Student: The target is an acyl carrier protein from Actinomycetota, possibly just one domain of it. What site does this 69-residue minibinder cover?

Target sequence: MALSQADVLAGIKEIVEEVAGIPAASIELDKNFTEDLEVDSLSMVEVVVACEERFGVKIPDEKVTELATVGDAVNFIVNAAA

Starting binder: SRSTEEALRELRREYRNIARGVIRAAGLAGDDEDEEELERLIREVSRDPKYMPPIFIALREFLRRKLAQ

The predicted pose of the binder on its target:
Amino acid sequence: MALSQADVLAGIKEIVEEVAGIPAASIELDKNFTEDLEVDSLSMVEVVVACEERFGVKIPDEKVTELATVGDAVNFIVNAAA
Amino acid sequence: SRSTEEALRELRREYRNIARGVIRAAGLAGDDEDEEELERLIREVSRDPKYMPPIFIALREFLRRKLAQ
Repeated sequence: MALSQADVLAGIKEIVEEVAGIPAASIELDKNFTEDLEVDSLSMVEVVVACEERFGVKIPDEKVTELATVGDAVNFIVNAAA
Repeated sequence: SRSTEEALRELRREYRNIARGVIRAAGLAGDDEDEEELERLIREVSRDPKYMPPIFIALREFLRRKLAQ
């Protein structure tokens, strides 16, 4: 079954909360990972690894540095998992 | 997986050293920097749009090497 945007968003919320300690309720599509959520480099690596495993995708380094918002990440993962 | 979790544990142990290397290569700190100041600098630059990407890339490369073992 293909992943929906809602499924991917819910998964990202769980991962970011677990890795970075950020409340899932504050993780919304328009939030910037670094500027709004203050996710640091180490936490971002852990988040990426967890997303790759959970969604069965590969996220290139250059793509991660380009994905500014949660919504950007959700869209990338949905398209990569299709 | 079991090997991924072990590699992440090693990454967490080495994070400060890896970040320090990137910071020094960028000319932001010397070899004799106070440990508390260096720790604060690592936290600040890890979230800085200019320095977060090279630190992230260095961390991903370390992780890849550990996963290849």

Tutor: A mostly helical surface, where the target's L42, M44, V45, V48, V49 and V64 offer nonpolar side chains. Around them lie polar S41 and T65 and acidic D40, E46, E52, E53 and D61. Every structure and outcome here is computed, and none is measured. Each step mutates the parent, meaning the best design so far.

Student: What does L59R do, in the binder's third helix?

Tutor: Computed binding goes down sharply. L59 rests against the target's S41, L42 and V45, whereas the arginine variant cannot be placed reliably. Burying a charge against that largely nonpolar patch is probably costly, and leucine stays.

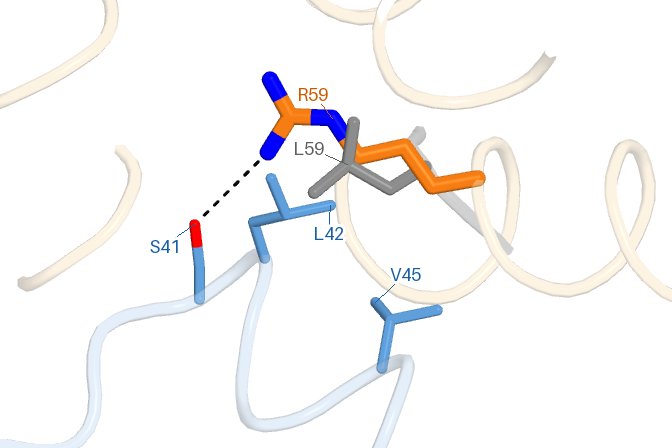
L59R beside target S41, L42 and V45, with the old side chain gray, the new one orange and target residues blue. Only one of the repeated predictions is pictured each time, with dashes for its possible hydrogen bonds; the description keeps to bonds found in a majority of the models.

Student: And F56N/R64V, on the same helix?

Tutor: A predicted loss. F56 spreads across the target's M44, V45, V48, D61 and V64, while asparagine only touches V45 and hydrogen-bonds to S41. Valine at 64 gives up the salt bridge to target D61. Binder L11 also loses target V45, and binder L59 loses target L42. The pair is dropped, and this step alone cannot divide the blame.

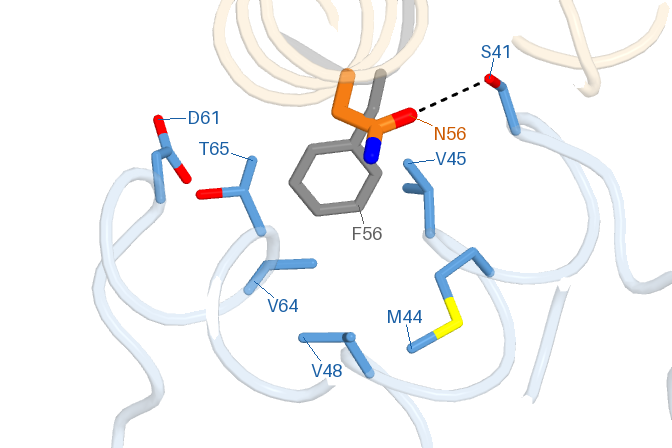
F56N with target S41, M44, V45, V48, D61, V64 and T65.

Student: What about R64M by itself?

Tutor: Predicted binding is essentially unchanged, so the parent stands. The salt bridge to target D61 disappears, and methionine finds no lasting contact. That bridge seems dispensable, which points to F56N as the likelier cause of the previous loss, although valine and methionine need not behave alike.

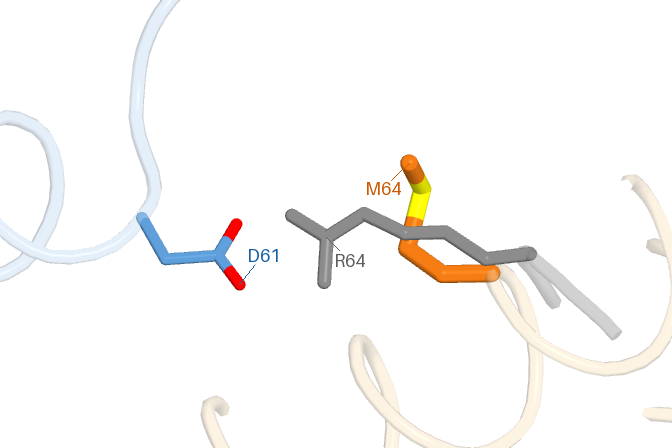
R64M near target D61.

Student: How does Y15H/S46N fare, in the first and second helices?

Tutor: Computed binding goes up, and this becomes the parent. Histidine lies against target L42, as tyrosine did. S46 already hydrogen-bonds with target S41, and asparagine bonds to that residue too, including its backbone, while adding contact with D40. Meanwhile binder R47 stops leaning on target E38 and D40, and F56 on D61. The amide may suit this polar edge, but neither mutation can be credited separately.

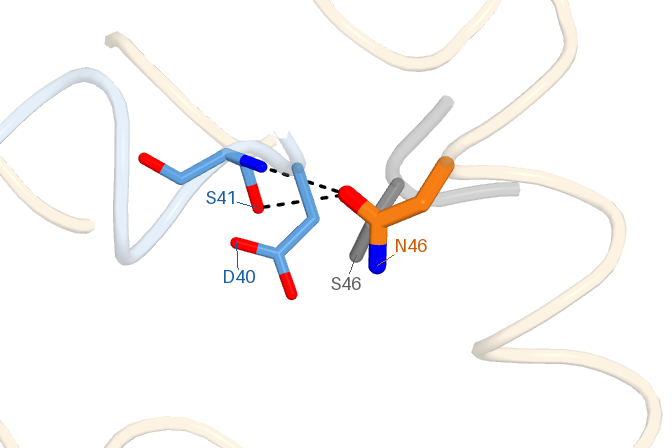
S46N with target D40 and S41.

Student: What happens with R60V/E61P, in the third helix?

Tutor: Predicted binding is greatly reduced, and no dependable pose emerges. In the parent, R60 forms salt bridges with target E52 and D61 and hydrogen-bonds to the backbone of I59. Valine can do none of that. Binder E61 sits near the like charge of target D61, but proline, while removing the repulsion, may disrupt the helix. Either mutation could be responsible, and neither is kept.

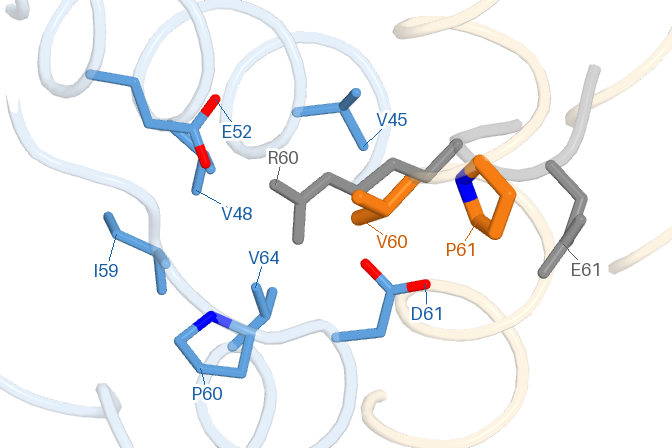
R60V/E61P with target V45, V48, E52, I59, P60, D61 and V64.

Student: Target D40 is acidic. What does N46K do next to it?

Tutor: It brings a large predicted loss. The asparagine's contact with D40 and hydrogen bonds to S41 vanish, and lysine settles on no target residue. A short hydrogen-bonding group apparently matters more here than an opposite charge on a long, flexible chain.

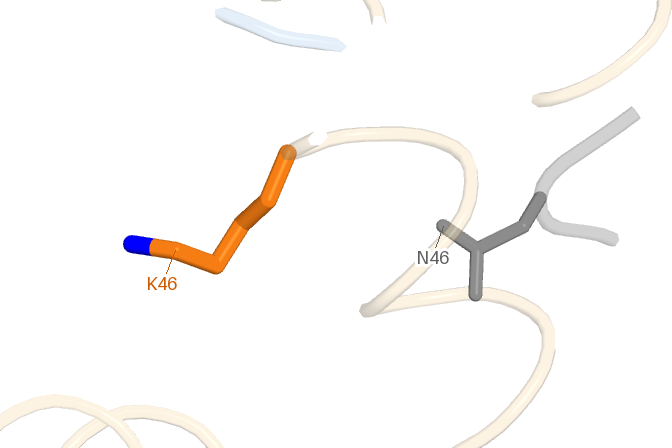
N46K, with the old binder laid onto the new pose and no target residue close enough to be drawn.

Student: And H15E, back in the first helix?

Tutor: Computed binding falls steeply, leaving the binder's placement uncertain. Histidine, like the original tyrosine, sets a ring against target L42. Glutamate offers a negative charge instead, plausibly a poor match for a leucine on an acidic surface. H15 remains.

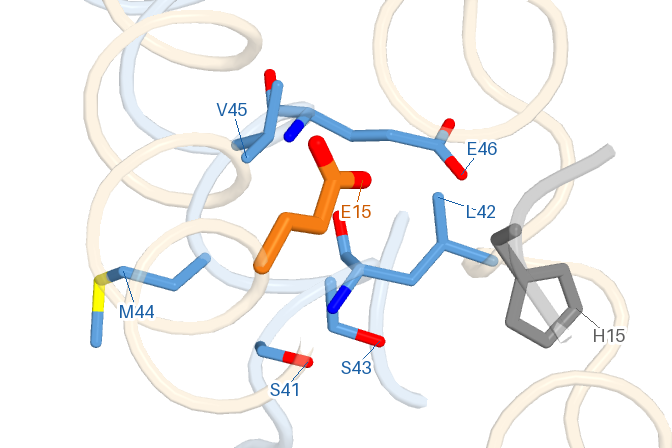
H15E laid onto the parent's pose, with target S41, L42, S43, M44, V45 and E46.

Student: How does N46H compare with the parent?

Tutor: Predicted binding is reduced. Histidine still touches target D40, and binder R47 regains contact with target E38, but the hydrogen bonds to S41 are gone. Both serine and asparagine make such bonds, and neither lysine nor histidine does, so they are probably what this position contributes. N46 stays.

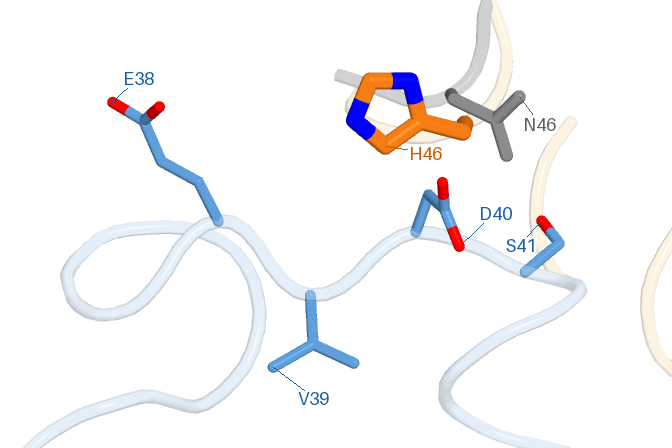
N46H with target E38, V39, D40 and S41.

Student: What comes of H15M/F56G?

Tutor: A heavy predicted loss, with no trustworthy model of the complex. Methionine replaces the ring against target L42, and glycine removes the side chain covering M44, V45, V48 and V64. Glycine also tends to loosen helices. I suspect the missing phenylalanine, but the methionine's own effect is unknown. Both mutations are discarded.

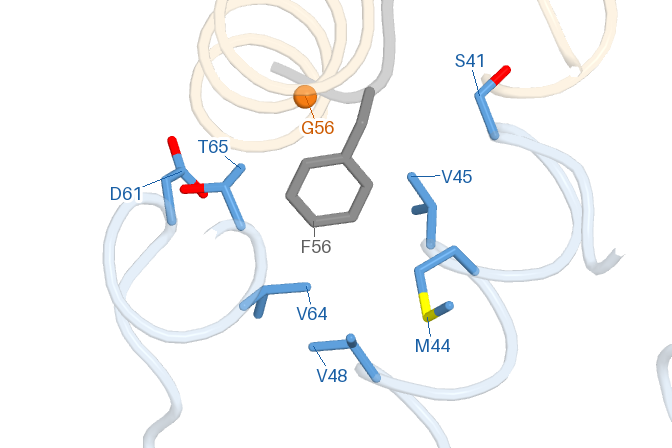
F56G laid onto the parent's pose, with target S41, M44, V45, V48, D61, V64 and T65.

Student: What about S1I, at the very start of the chain?

Tutor: Computed binding goes far down, so serine is retained. S1 only grazes target E53, and isoleucine has no persistent contact. The contacts do not explain so large an effect.

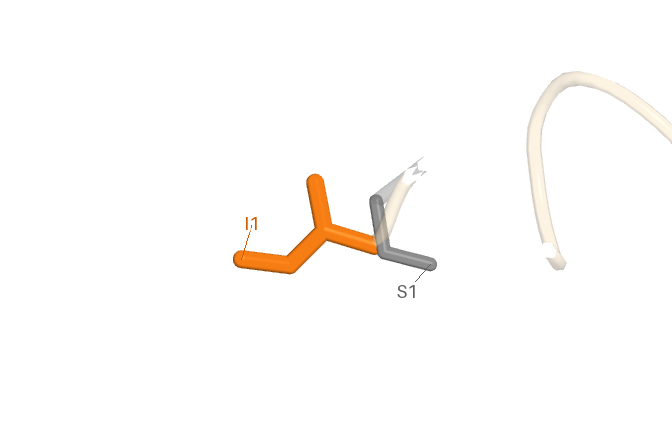
S1I, with no target residue close enough to be drawn.

Student: And T4Y, early in the first helix?

Tutor: Here predicted binding is much reduced. In the parent, T4 just brushes target V49 and E53, while tyrosine lies properly against V49. That added contact does not account for the loss, though the bulky ring might disturb how the helix sits. T4 is kept.

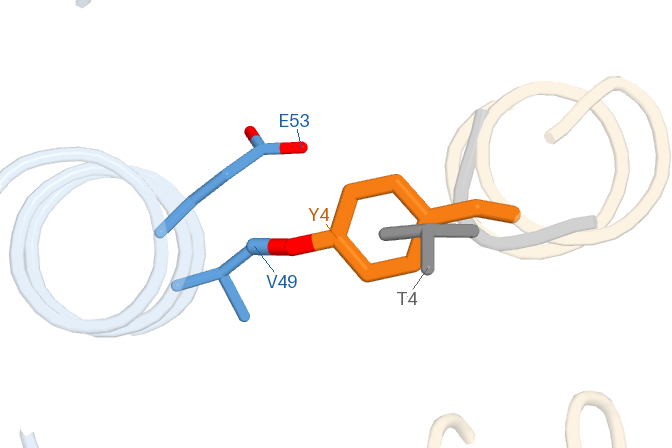
T4Y with target V49 and E53.

Student: What does L63A do in the third helix?

Tutor: The predicted loss is large, and the pose becomes unreliable. L63 makes only glancing contact with target V45 and V49, which hardly explains it. Perhaps the leucine supports the binder's own fold or shields the edge of the nonpolar patch, and alanine is too small for that. The parent carries on.

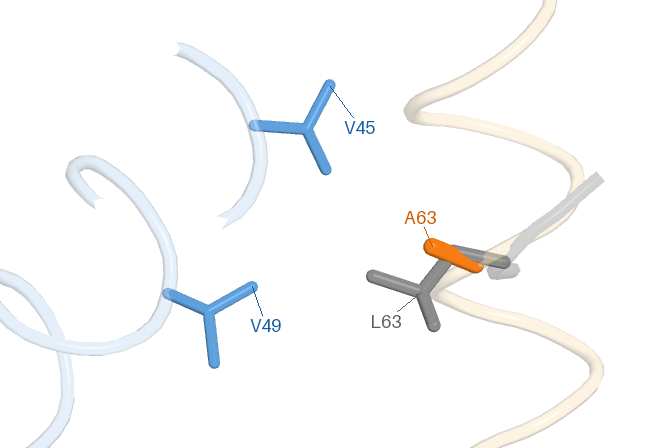
L63A laid onto the parent's pose, with target V45 and V49.

Student: How about M52F, near the start of that helix?

Tutor: Predicted binding is improved, making this the new parent. Methionine lies against target S41, whereas phenylalanine reaches T34, D40 and M44 as well. Binder I57 also comes into contact with target D61. The broad, rigid ring seems to cover this part of the surface more fully, and as the only mutation it earns the credit.

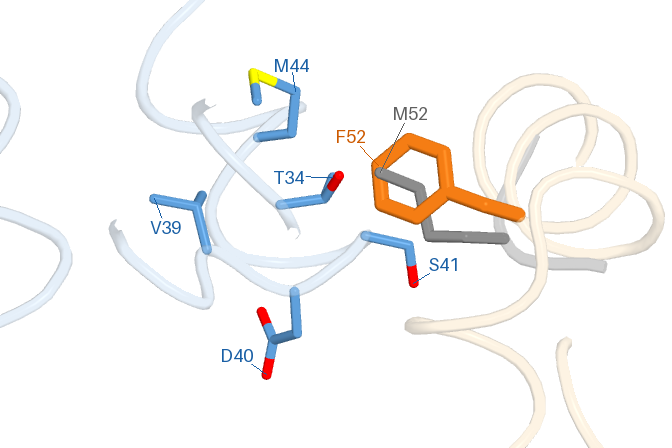
M52F with target T34, V39, D40, S41 and M44.

Student: And I55L, one turn along?

Tutor: That gives a predicted gain and is carried forward. In the parent, isoleucine scarcely reaches target S41, while leucine sits snugly against it. The two are the same size, so shape is the likely reason: leucine branches farther from the backbone, and it generally suits a helix better.

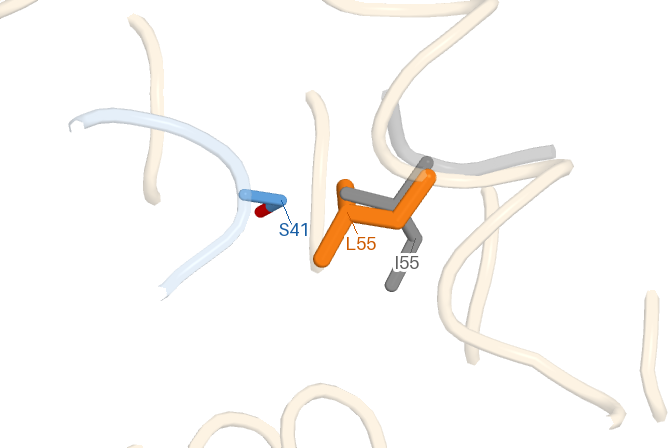
I55L beside target S41.

Student: What happens with R64P?

Tutor: Computed binding drops a long way, and R64 is retained. Proline loses the salt bridge to target D61 and forms nothing stable in its place. Methionine lost the same bridge without a predicted penalty, so the likelier cause is proline distorting the helix, since it lacks the backbone NH that helical hydrogen bonding needs.

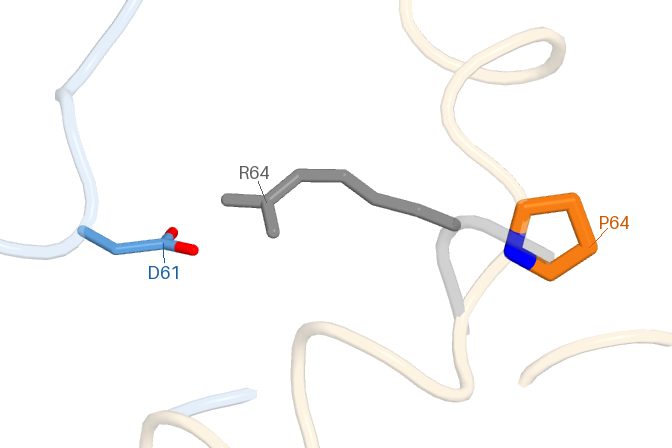
R64P near target D61.

Student: And F56S?

Tutor: Predicted binding is strongly reduced, so phenylalanine stays. Its ring covers target M44, V45, V48, D61 and V64, while serine merely skims S41, V45 and V64. This mutation isolates position 56, and it agrees with the asparagine and glycine variants: the patch appears to need a large nonpolar side chain.

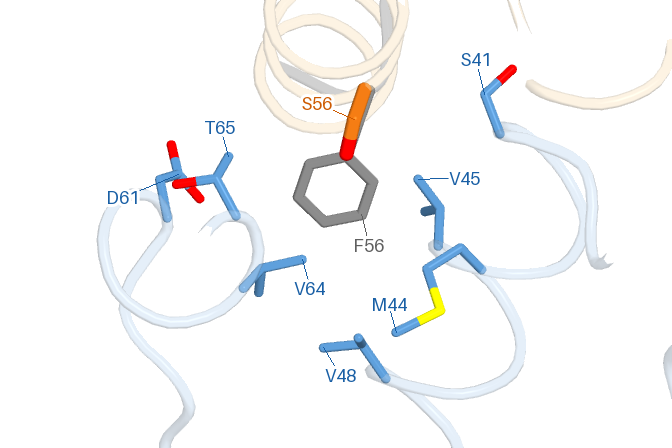
F56S with target S41, M44, V45, V48, D61, V64 and T65.

Student: Which design comes out best overall?

Tutor: The one carrying Y15H/S46N/M52F/I55L. Its predicted binding is greatly improved over the start, and its interface is modelled with confidence.

Final binder: SRSTEEALRELRREHRNIARGVIRAAGLAGDDEDEEELERLIREVNRDPKYFPPLFIALREFLRRKLAQ

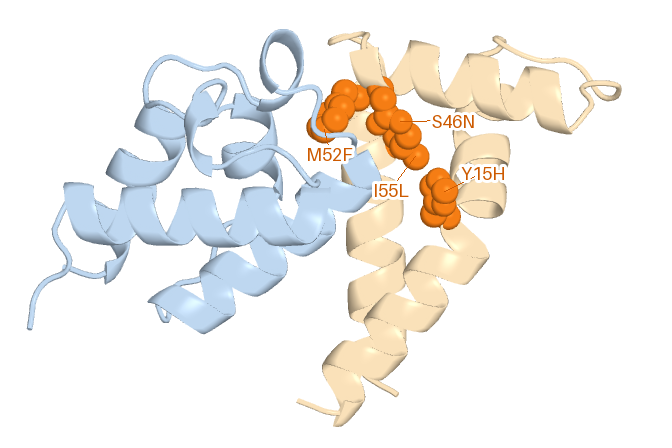
The whole final complex, with the target pale blue, the binder pale orange and the side chains that differ from the start as orange spheres.

Student: So what does this target want from a binder?

Tutor: The predictions favor a nonpolar center, with binder F56 over target M44, V45, V48 and V64, and binder L59 against target S41, L42 and V45. Around target S41, they favor an aromatic ring at binder position 52, leucine at 55 and a short hydrogen-bonding residue such as asparagine at 46. Histidine or tyrosine at 15 supplies a ring against target L42.

At the acidic rim, binder R60 pairs with target E52 and D61, though it is never mutated alone, and the salt bridge from R64 looks optional. Binder L11 against target L42 and V45, R12 with target E46, and P53 against target T65 complete the interface but are untested.

In the binder, the predictions argue against arginine at 59, glutamate at 15, small or polar residues at 56, lysine or histidine at 46, and proline late in the third helix. They also favor keeping S1, T4 and L63, where light contact with the target does not mean that a residue is free to change.